User: The target is an M48B family peptidase from Gammaproteobacteria.

Target sequence: MDSGNQVASKSSKYGKRLAKIAKALGNNINGTPVNYKVYMTSDVNAWAMANGCVRVYSGLMDMMNDNEIEGVLGHELGHVALGTRWLK

Starting minibinder: NKFEKLAIEMIKSALSESFEEALSKSRKVISSMSYRDARKALRALIDVMKRLGFPISPTLFFIFDILLRRADDKDELLKIAKQLVKFINKLAQ

Predicted structure:
């Protein structure tokens, strides 16, 4: 999943920020375990996959505060949840 | 309109030149504009990218929409422009 990307350490400023955001969002969506990682890149992006992988780029975190990042990731998690229920 | 024309020029530059050249040109254009006009130019850029079928995910559109709505000055707009130019330039690689 993370092939080709440098993952920020949990002790880094990005890892610490994401840990707080993940605590607010939760580690389980509709029974699927959710894991959060920051990819170290100056680009802007974030995504969530149906398998529970949630990824955010450090470049995005440099441009948004924690509440904004939470909103982006929450939007992504809502699509995952809605996609499994609404697409049937 | 004039903002759509500017957007097309920024896209052409980002697709055909080095990132540094394309960014420099984009910064000059935005710096010459009022804050309000610069916002309109970047909105037009995002809209043109969508219309031309650039591979922008719904999430990335959402991200840029948030960034653009919350930019309070031209310095923040320039940060958004850098990310847009970088995205386009990487597509040409």
């Amino acid at each position: 999943m993370d092939s080709g990307n440098q993952v920020a350490s949990k002790s880094s400023k990005y890892g610490k920020r994401l840990a707080k955001i993940a605590k607010a969002l939760g580690n389980n969506i509709n029974g699927t375990p959710v894991n959060y990682k920051v990819y170290m890149t100056s680009d802007v992006n974030a995504w969530a996959m149906a398998n529970g992988c949630v990824r955010v780029y450090s470049g995005l975190m440099d441009m948004m505060n924690d509440n904004e990042i939470e909103g982006v990731l929450g939007h992504e998690l809502g699509h995952v949840a809605l996609g499994t229920r609404w697409l049937k | 309109n004039k903002f759509e024309k500017l957007a097309i020029e920024m896209i052409k530059s980002a697709l055909s030149e080095s990132f540094e050249e394309a960014l420099s040109k984009s910064r000059k254009v935005i710096s010459s504009m009022s804050y309000r006009d610069a916002r309109k130019a970047l909105r037009a850029l995002i809209d043109v990218m969508k219309r031309l079928g650039f591979p922008i995910s719904p999430t990335l559109f959402f991200i840029f929409d948030i960034l653009l709505r919350r930019a309070d000055d031209k310095d923040e707009l320039l940060k958004i422009a850098k990310q847009l130019v970088k995205f386009i330039n990487k597509l040409a690689q």

All structures and outcomes here come from comparing computer predictions of the interface, not from measurement.

The first variant makes I63V and I80F in the binder. I63 rests against target N45, L60, M64 and V72, while I80 grazes target M63. What happens?

Model: It underperforms the starting design by a wide margin in silico, and the binder has no reliable placement. Valine is one carbon smaller than isoleucine and may underfill that largely hydrophobic patch, though the bulkier F80 could also contribute. The starting design remains the current lead.

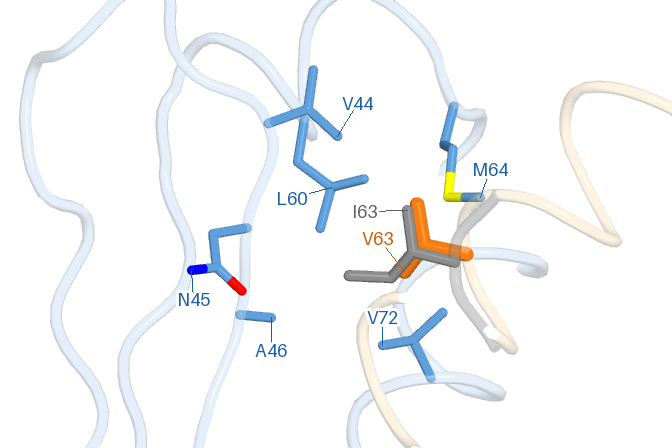
I63V among target V44, N45, L60, M64 and V72, with the old side chain gray, the new one orange and target residues blue. The close-ups each come from a single predicted structure, whose polar contacts are dashed; the discussion ignores those that don't recur across predictions.

User: What about F62T with L67F? F62 lies against target V72 and H75, and L67 against target M63 and M64.

Model: This is a poorer predicted binder than the current lead. F67 adds target V44 and L60 to its contacts, but T62 loses target H75 and only brushes V72. Threonine is probably too small and polar to cover that surface.

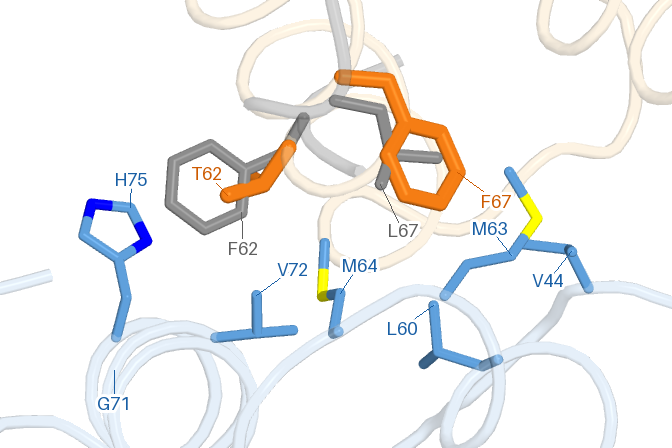
L67F and F62T with target V44, L60, M63, M64, V72 and H75.

User: Next are S57T and F62L. S57 sits in a loop without lasting target contact, and F62 covers target V72 and H75.

Model: The pair comes out ahead in the prediction and becomes the current lead. L62 keeps target H75, T57 makes no stable contact, and neighboring I63 gains target V44. Leucine may let the helix settle better while staying hydrophobic, but the two substitutions are not separated.

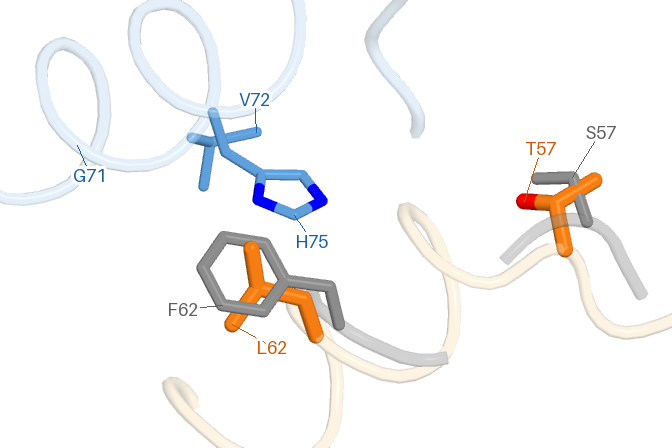
F62L and S57T with target G71, V72 and H75.

User: How do L67N, Q83R and K90Y fare? L67 touches target M63 and M64. Q83 hydrogen-bonds to the backbone of target S42 and V44, and K90 forms a salt bridge with target D43.

Model: They fall far behind in the prediction, with no dependable pose. Plausible causes include putting polar asparagine against two methionines and losing the glutamine amide that suits the target backbone. No single substitution can be blamed.

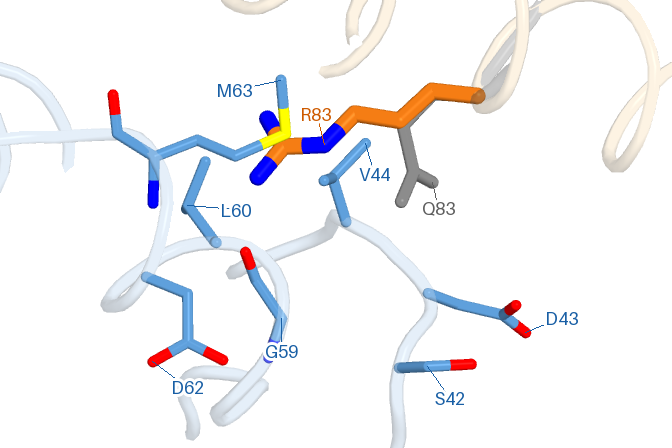
Q83R, overlaid on the earlier design's pose, near target S42, D43, V44 and M63.

User: Suppose L60V, I63V and L67V go in together. Binder L60 touches target V44; I63 meets target V44, N45, L60, M64 and V72; and L67 meets target M63 and M64.

Model: The variant underperforms in silico. V60 shifts to target N45, which V63 loses, while V67 keeps both methionines. Binder T59 gains target A46, F64 trades target V44 for M63, and Q83 loses its bond to target S42 and its packing against V44. The shorter side chains seem to shift how the binder sits.

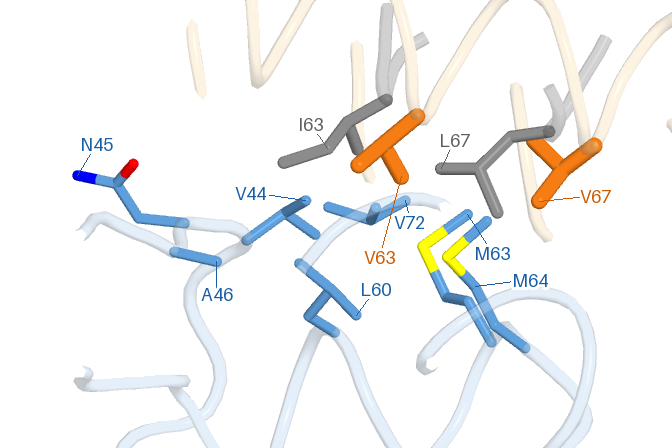
I63V and L67V with target V44, N45, L60, M63, M64 and V72.

User: And L60A, I63T and Q83N? All three original residues touch target V44, with I63 also in the hydrophobic patch and Q83 bonded to the target backbone.

Model: The result is a much poorer predicted binder whose position is uncertain. Alanine and threonine offer less hydrophobic surface, and asparagine may be too short to reach the backbone.

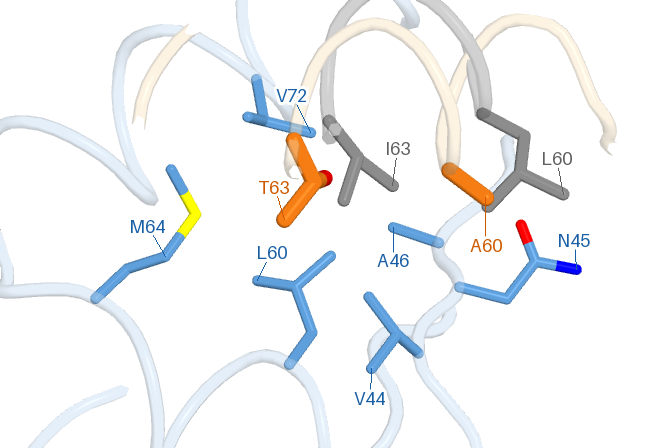
I63T and L60A with target V44, N45, L60, M64 and V72.

User: What do R70G and F87H do? R70 makes a salt bridge with target E68 and a hydrogen bond to the backbone of target M63. F87 has no persistent contact.

Model: Together they outperform the current lead in silico, and both are carried forward. G70 gives up the arginine's contacts and Q83 loses target M63, but H87 hydrogen-bonds to the backbone of target V44. Histidine has ring nitrogens that phenylalanine lacks, so this bond may explain the gain, although removing the arginine could matter too.

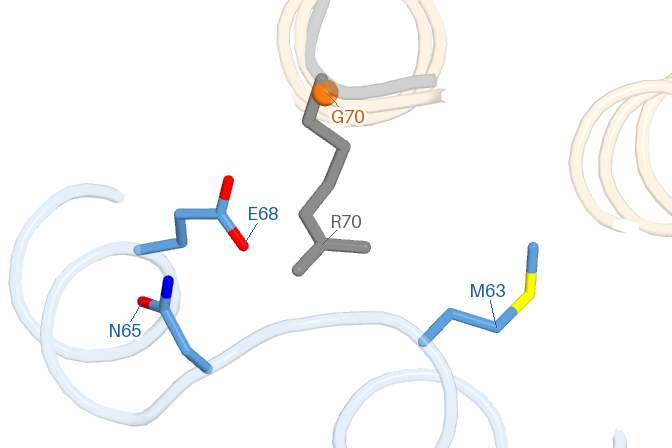
R70G near target M63, N65 and E68.

User: K2I and Y35F change the binder's first and third helices, where neither residue holds a target contact. What follows?

Model: The prediction is essentially level, so the current lead stays. Neither new residue engages the target, which probably explains the lack of effect.

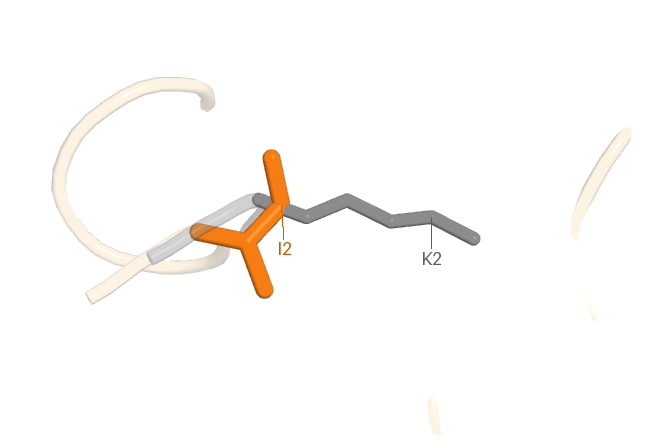
K2I, with no target residue near enough to draw.

User: Consider Q83R and K86R. Q83 bonds to the backbone of target S42 and V44, while K86 bonds to target S42 and pairs with D43.

Model: This variant comes out far behind in the prediction. R83 keeps the bond to target S42 but loses the one to V44, and R86 only skims target S42 and D43. Binder I63, F64 and H87 all lose target V44 too. Two large arginines may fit poorly around this loop, despite its acidic residue.

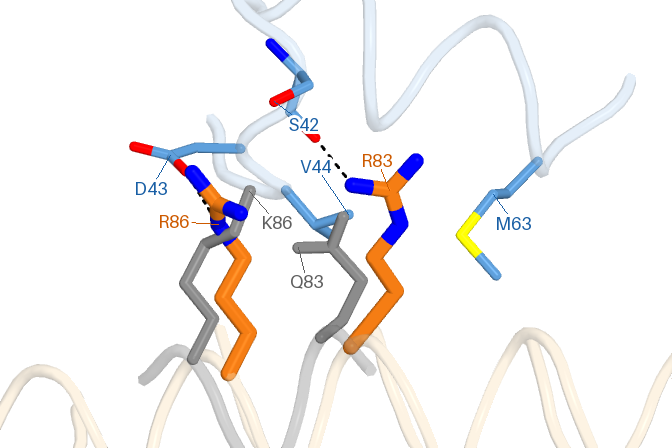
Q83R and K86R beside target S42, D43, V44 and M63.

User: What of L62Y and I66R? L62 leans on target H75, and I66 on target M64 and E68.

Model: Predicted binding is much poorer. Y62 reaches target V72 and H75, but R66 hardly meets target M64 or E68 and forms no salt bridge. I63 also loses target V44 and M64, suggesting that the larger side chains disturb the central packing.

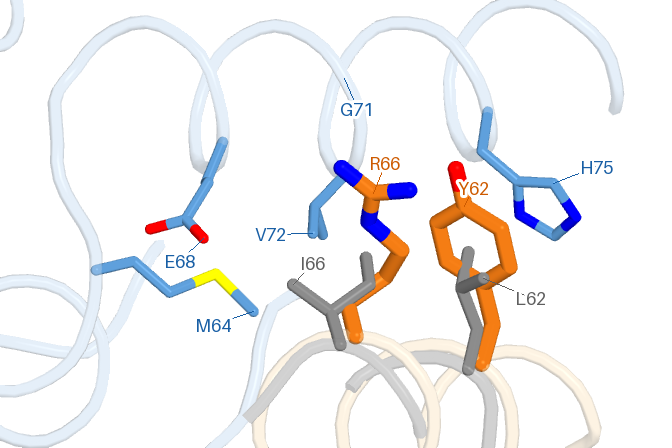
I66R and L62Y with target M64, E68, V72 and H75.

User: L62F restores the original residue where leucine meets target H75, and K79E changes a lysine that grazes target M63. How does that compare?

Model: It underperforms heavily in silico. F62 touches target V72 and H75, and E79 rests on target M63, yet I63 again loses target V44 and M64. The resemblance to the tyrosine variant suggests that a ring at 62 hinders I63, although K79E may share responsibility.

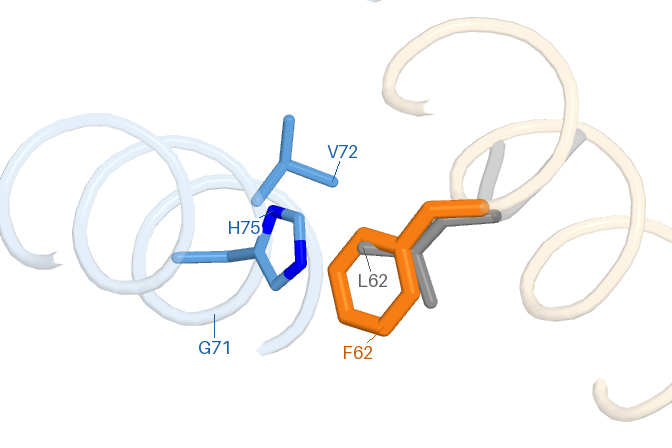
L62F beside target G71, V72 and H75.

User: Now I63L with F64V. I63 contacts target V44, N45, L60, M64 and V72, and F64 contacts target V44.

Model: The pair lands far behind the current lead, and the prediction finds no trustworthy arrangement. Leucine matches isoleucine in size but branches differently, so shape may matter at 63. Shrinking F64 could also leave target V44 less covered.

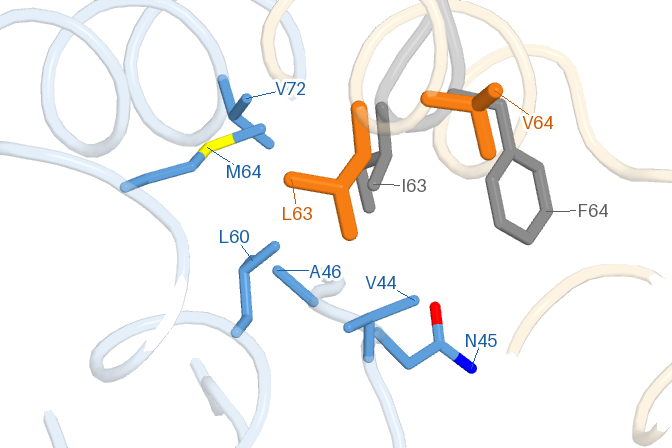
I63L and F64V, overlaid on the earlier design's pose, with target V44, N45, L60, M64 and V72.

User: How about K79L and K86R? K79 lightly touches target M63, and K86 engages target S42 and D43.

Model: That makes a poorer predicted binder. L79 still only brushes target M63, while R86 loses both the hydrogen bond and the salt bridge. Those missing polar contacts are the likeliest cause.

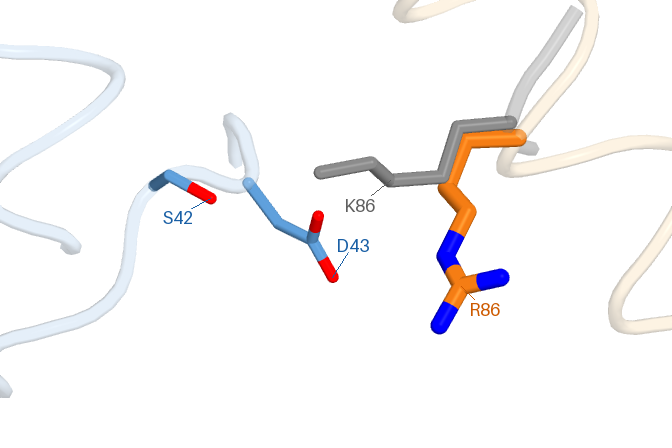
K86R near target S42 and D43.

User: The next variant has L60F and L62D. Binder L60 sits against target V44 and N45, and L62 against target H75.

Model: In silico, it underperforms by a large margin. F60 holds no stable contact, and binder I63 and H87 lose target V44. D62 hydrogen-bonds to target H75 but lies close to target E76. Repulsion between the two acids and a poorly fitting ring may both contribute.

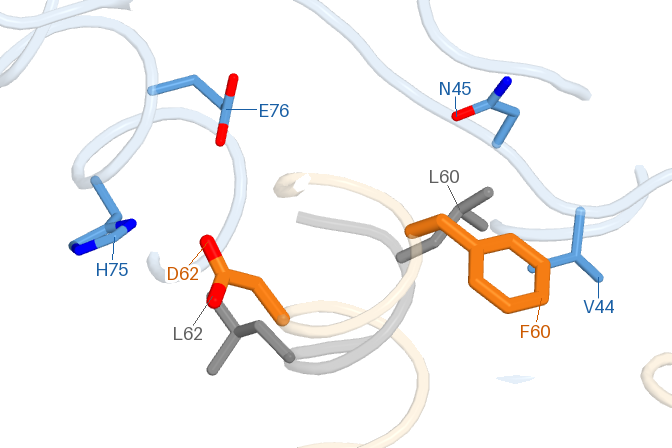
L62D and L60F with target V44, N45, H75 and E76.

User: What happens with T59K and Q83L? T59 hydrogen-bonds to target E76, and Q83 to the backbone of target S42 and V44.

Model: The prediction puts them far behind. K59 bonds to target N45 and the A46 backbone, but no longer to target E76. L83 touches target V44, though its side chain cannot hydrogen-bond. Binder L60, I63 and F64 each lose a contact with that loop, and the new bonds apparently do not compensate.

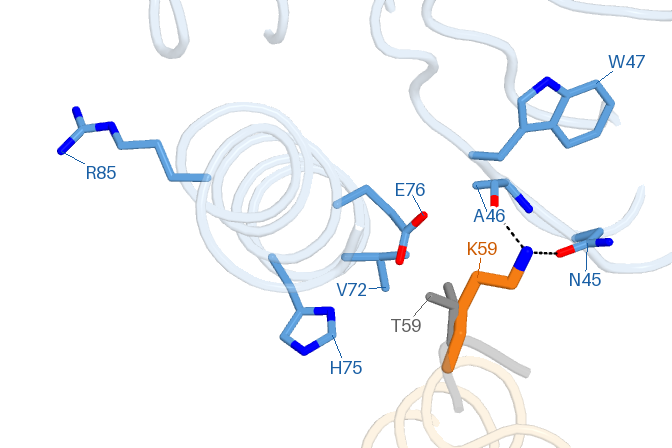
T59K among target N45, A46, W47, H75 and E76.

User: And K86R with K90Y? Both lysines form salt bridges with target D43, and K86 also bonds to target S42.

Model: This roughly ties in the prediction, and the current lead is unchanged. Here R86 keeps the salt bridge, while Y90 lies against target D43 and hydrogen-bonds to it. Arginine at 86 thus seems tolerable when the aspartate stays engaged.

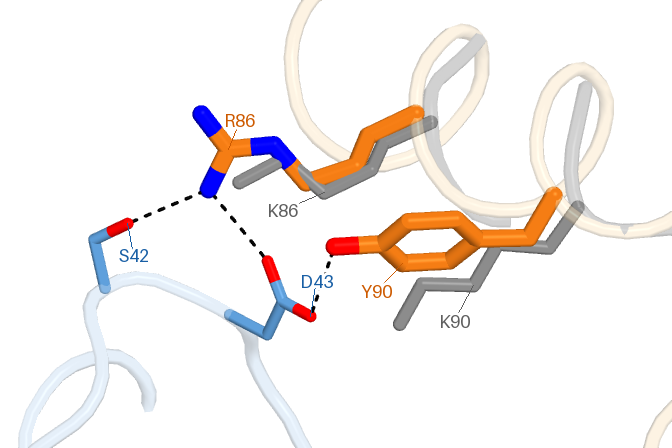
K86R and K90Y beside target S42 and D43.

User: Take I66M, R69K and E76Q in the binder. I66 touches target M64 and E68, and the other two have no regular target contact.

Model: The variant is a better predicted binder and becomes the current lead, with all three substitutions. M66 keeps both contacts and adds target V72, although I63 loses target M64. K69 and Q76 make no lasting contact. Methionine's flexible, nonpolar reach is a plausible explanation, but it is not tested alone.

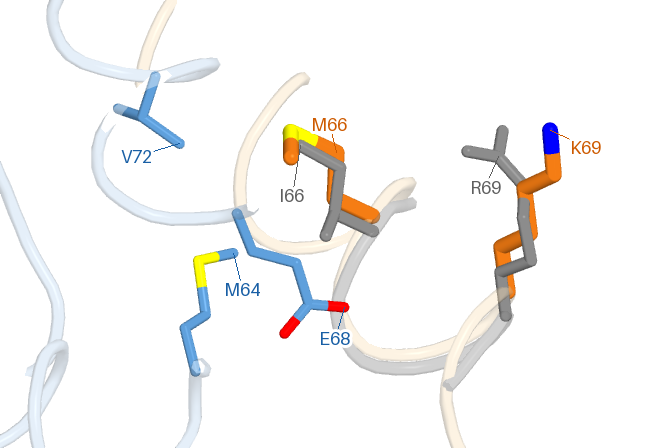
I66M and R69K with target M64, E68 and V72.

User: What about I63V with K86Q? I63 now touches target V44, N45, L60 and V72, and K86 still engages target S42 and D43.

Model: They come out far behind in the prediction. V63 gains target M64 but loses V44 and N45, and binder L60 and F64 also lose contacts there. Q86 retains only a hydrogen bond to target D43. Less bulk and a missing charge probably loosen the hold on this loop.

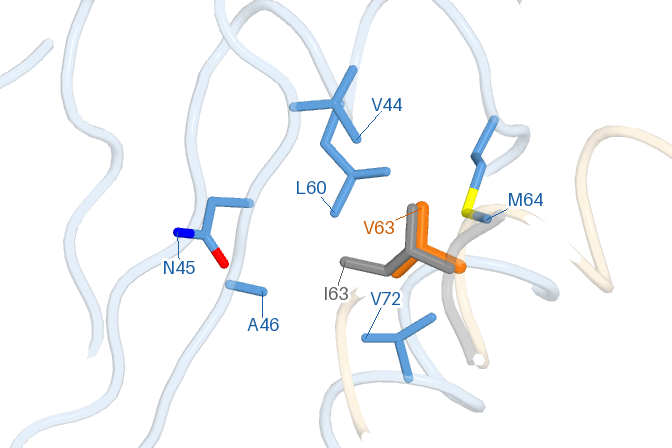
I63V with target V44, N45, L60, M64 and V72.

User: How do F64L, M66L and Q83K do? F64 touches target V44, M66 spans target M64, E68 and V72, and Q83 bonds to the backbone of target S42 and V44.

Model: They give a far poorer predicted binder, too uncertainly placed to assign contacts. Lysine cannot both donate and accept hydrogen bonds as glutamine's amide does, which may matter, though either leucine could also upset the fit.

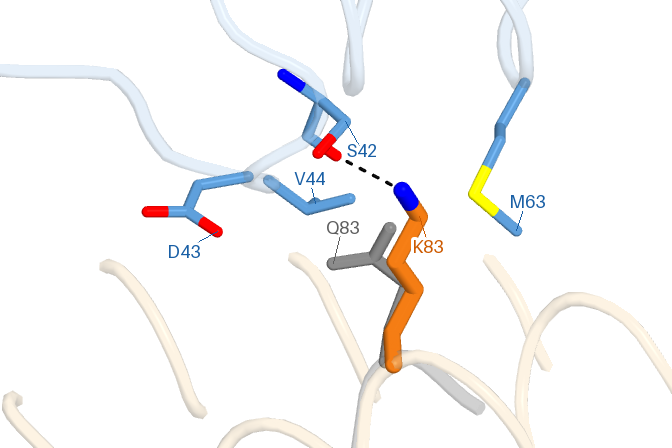
Q83K near target S42, D43, V44 and M63.

User: Which design is best overall, and what does this target want from a binder?

Model: The best carries S57T, F62L, I66M, R69K, R70G, E76Q and F87H. It far outperforms the start in silico, with a confidently predicted interface.

Final sequence: NKFEKLAIEMIKSALSESFEEALSKSRKVISSMSYRDARKALRALIDVMKRLGFPITPTLFLIFDMLLKGADDKDQLLKIAKQLVKHINKLAQ

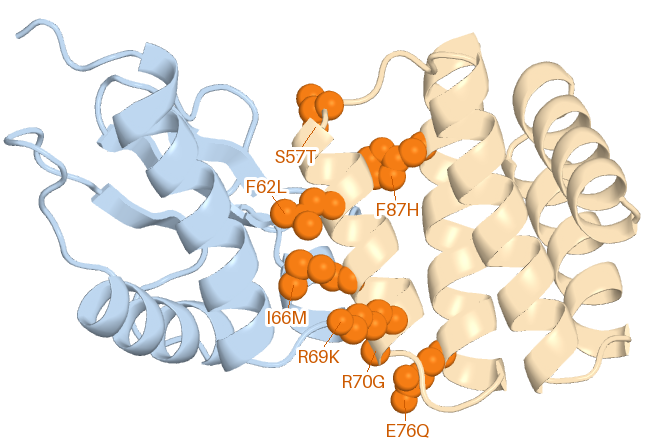
The final complex, with the target pale blue, the binder pale orange and side chains that differ from the start as orange spheres.

The predictions favor a hydrophobic face on the binder's fourth helix. I63 sits at its center, L60 and F64 cover target V44, L62 meets target H75, M66 spans target M64, E68 and V72, and L67 lies on target M63 and M64. At one end, T59 adds a hydrogen bond to target E76.

On the fifth helix, they favor polar partners for the target's S42 to V44 loop: Q83 and H87 for its backbone, and K86 and K90 for target D43. Arginine at 86 with tyrosine at 90 does about as well, and the salt bridge from position 70 appears dispensable.

Because every variant combines substitutions, the lessons for single positions are inferences. The predictions disfavor variants that replace I63 or Q83, shrink the hydrophobic face, or put a charge at 62 or 66. At 62 they prefer leucine to an aromatic ring, and throughout they tend to favor designs that keep close contact with target V44.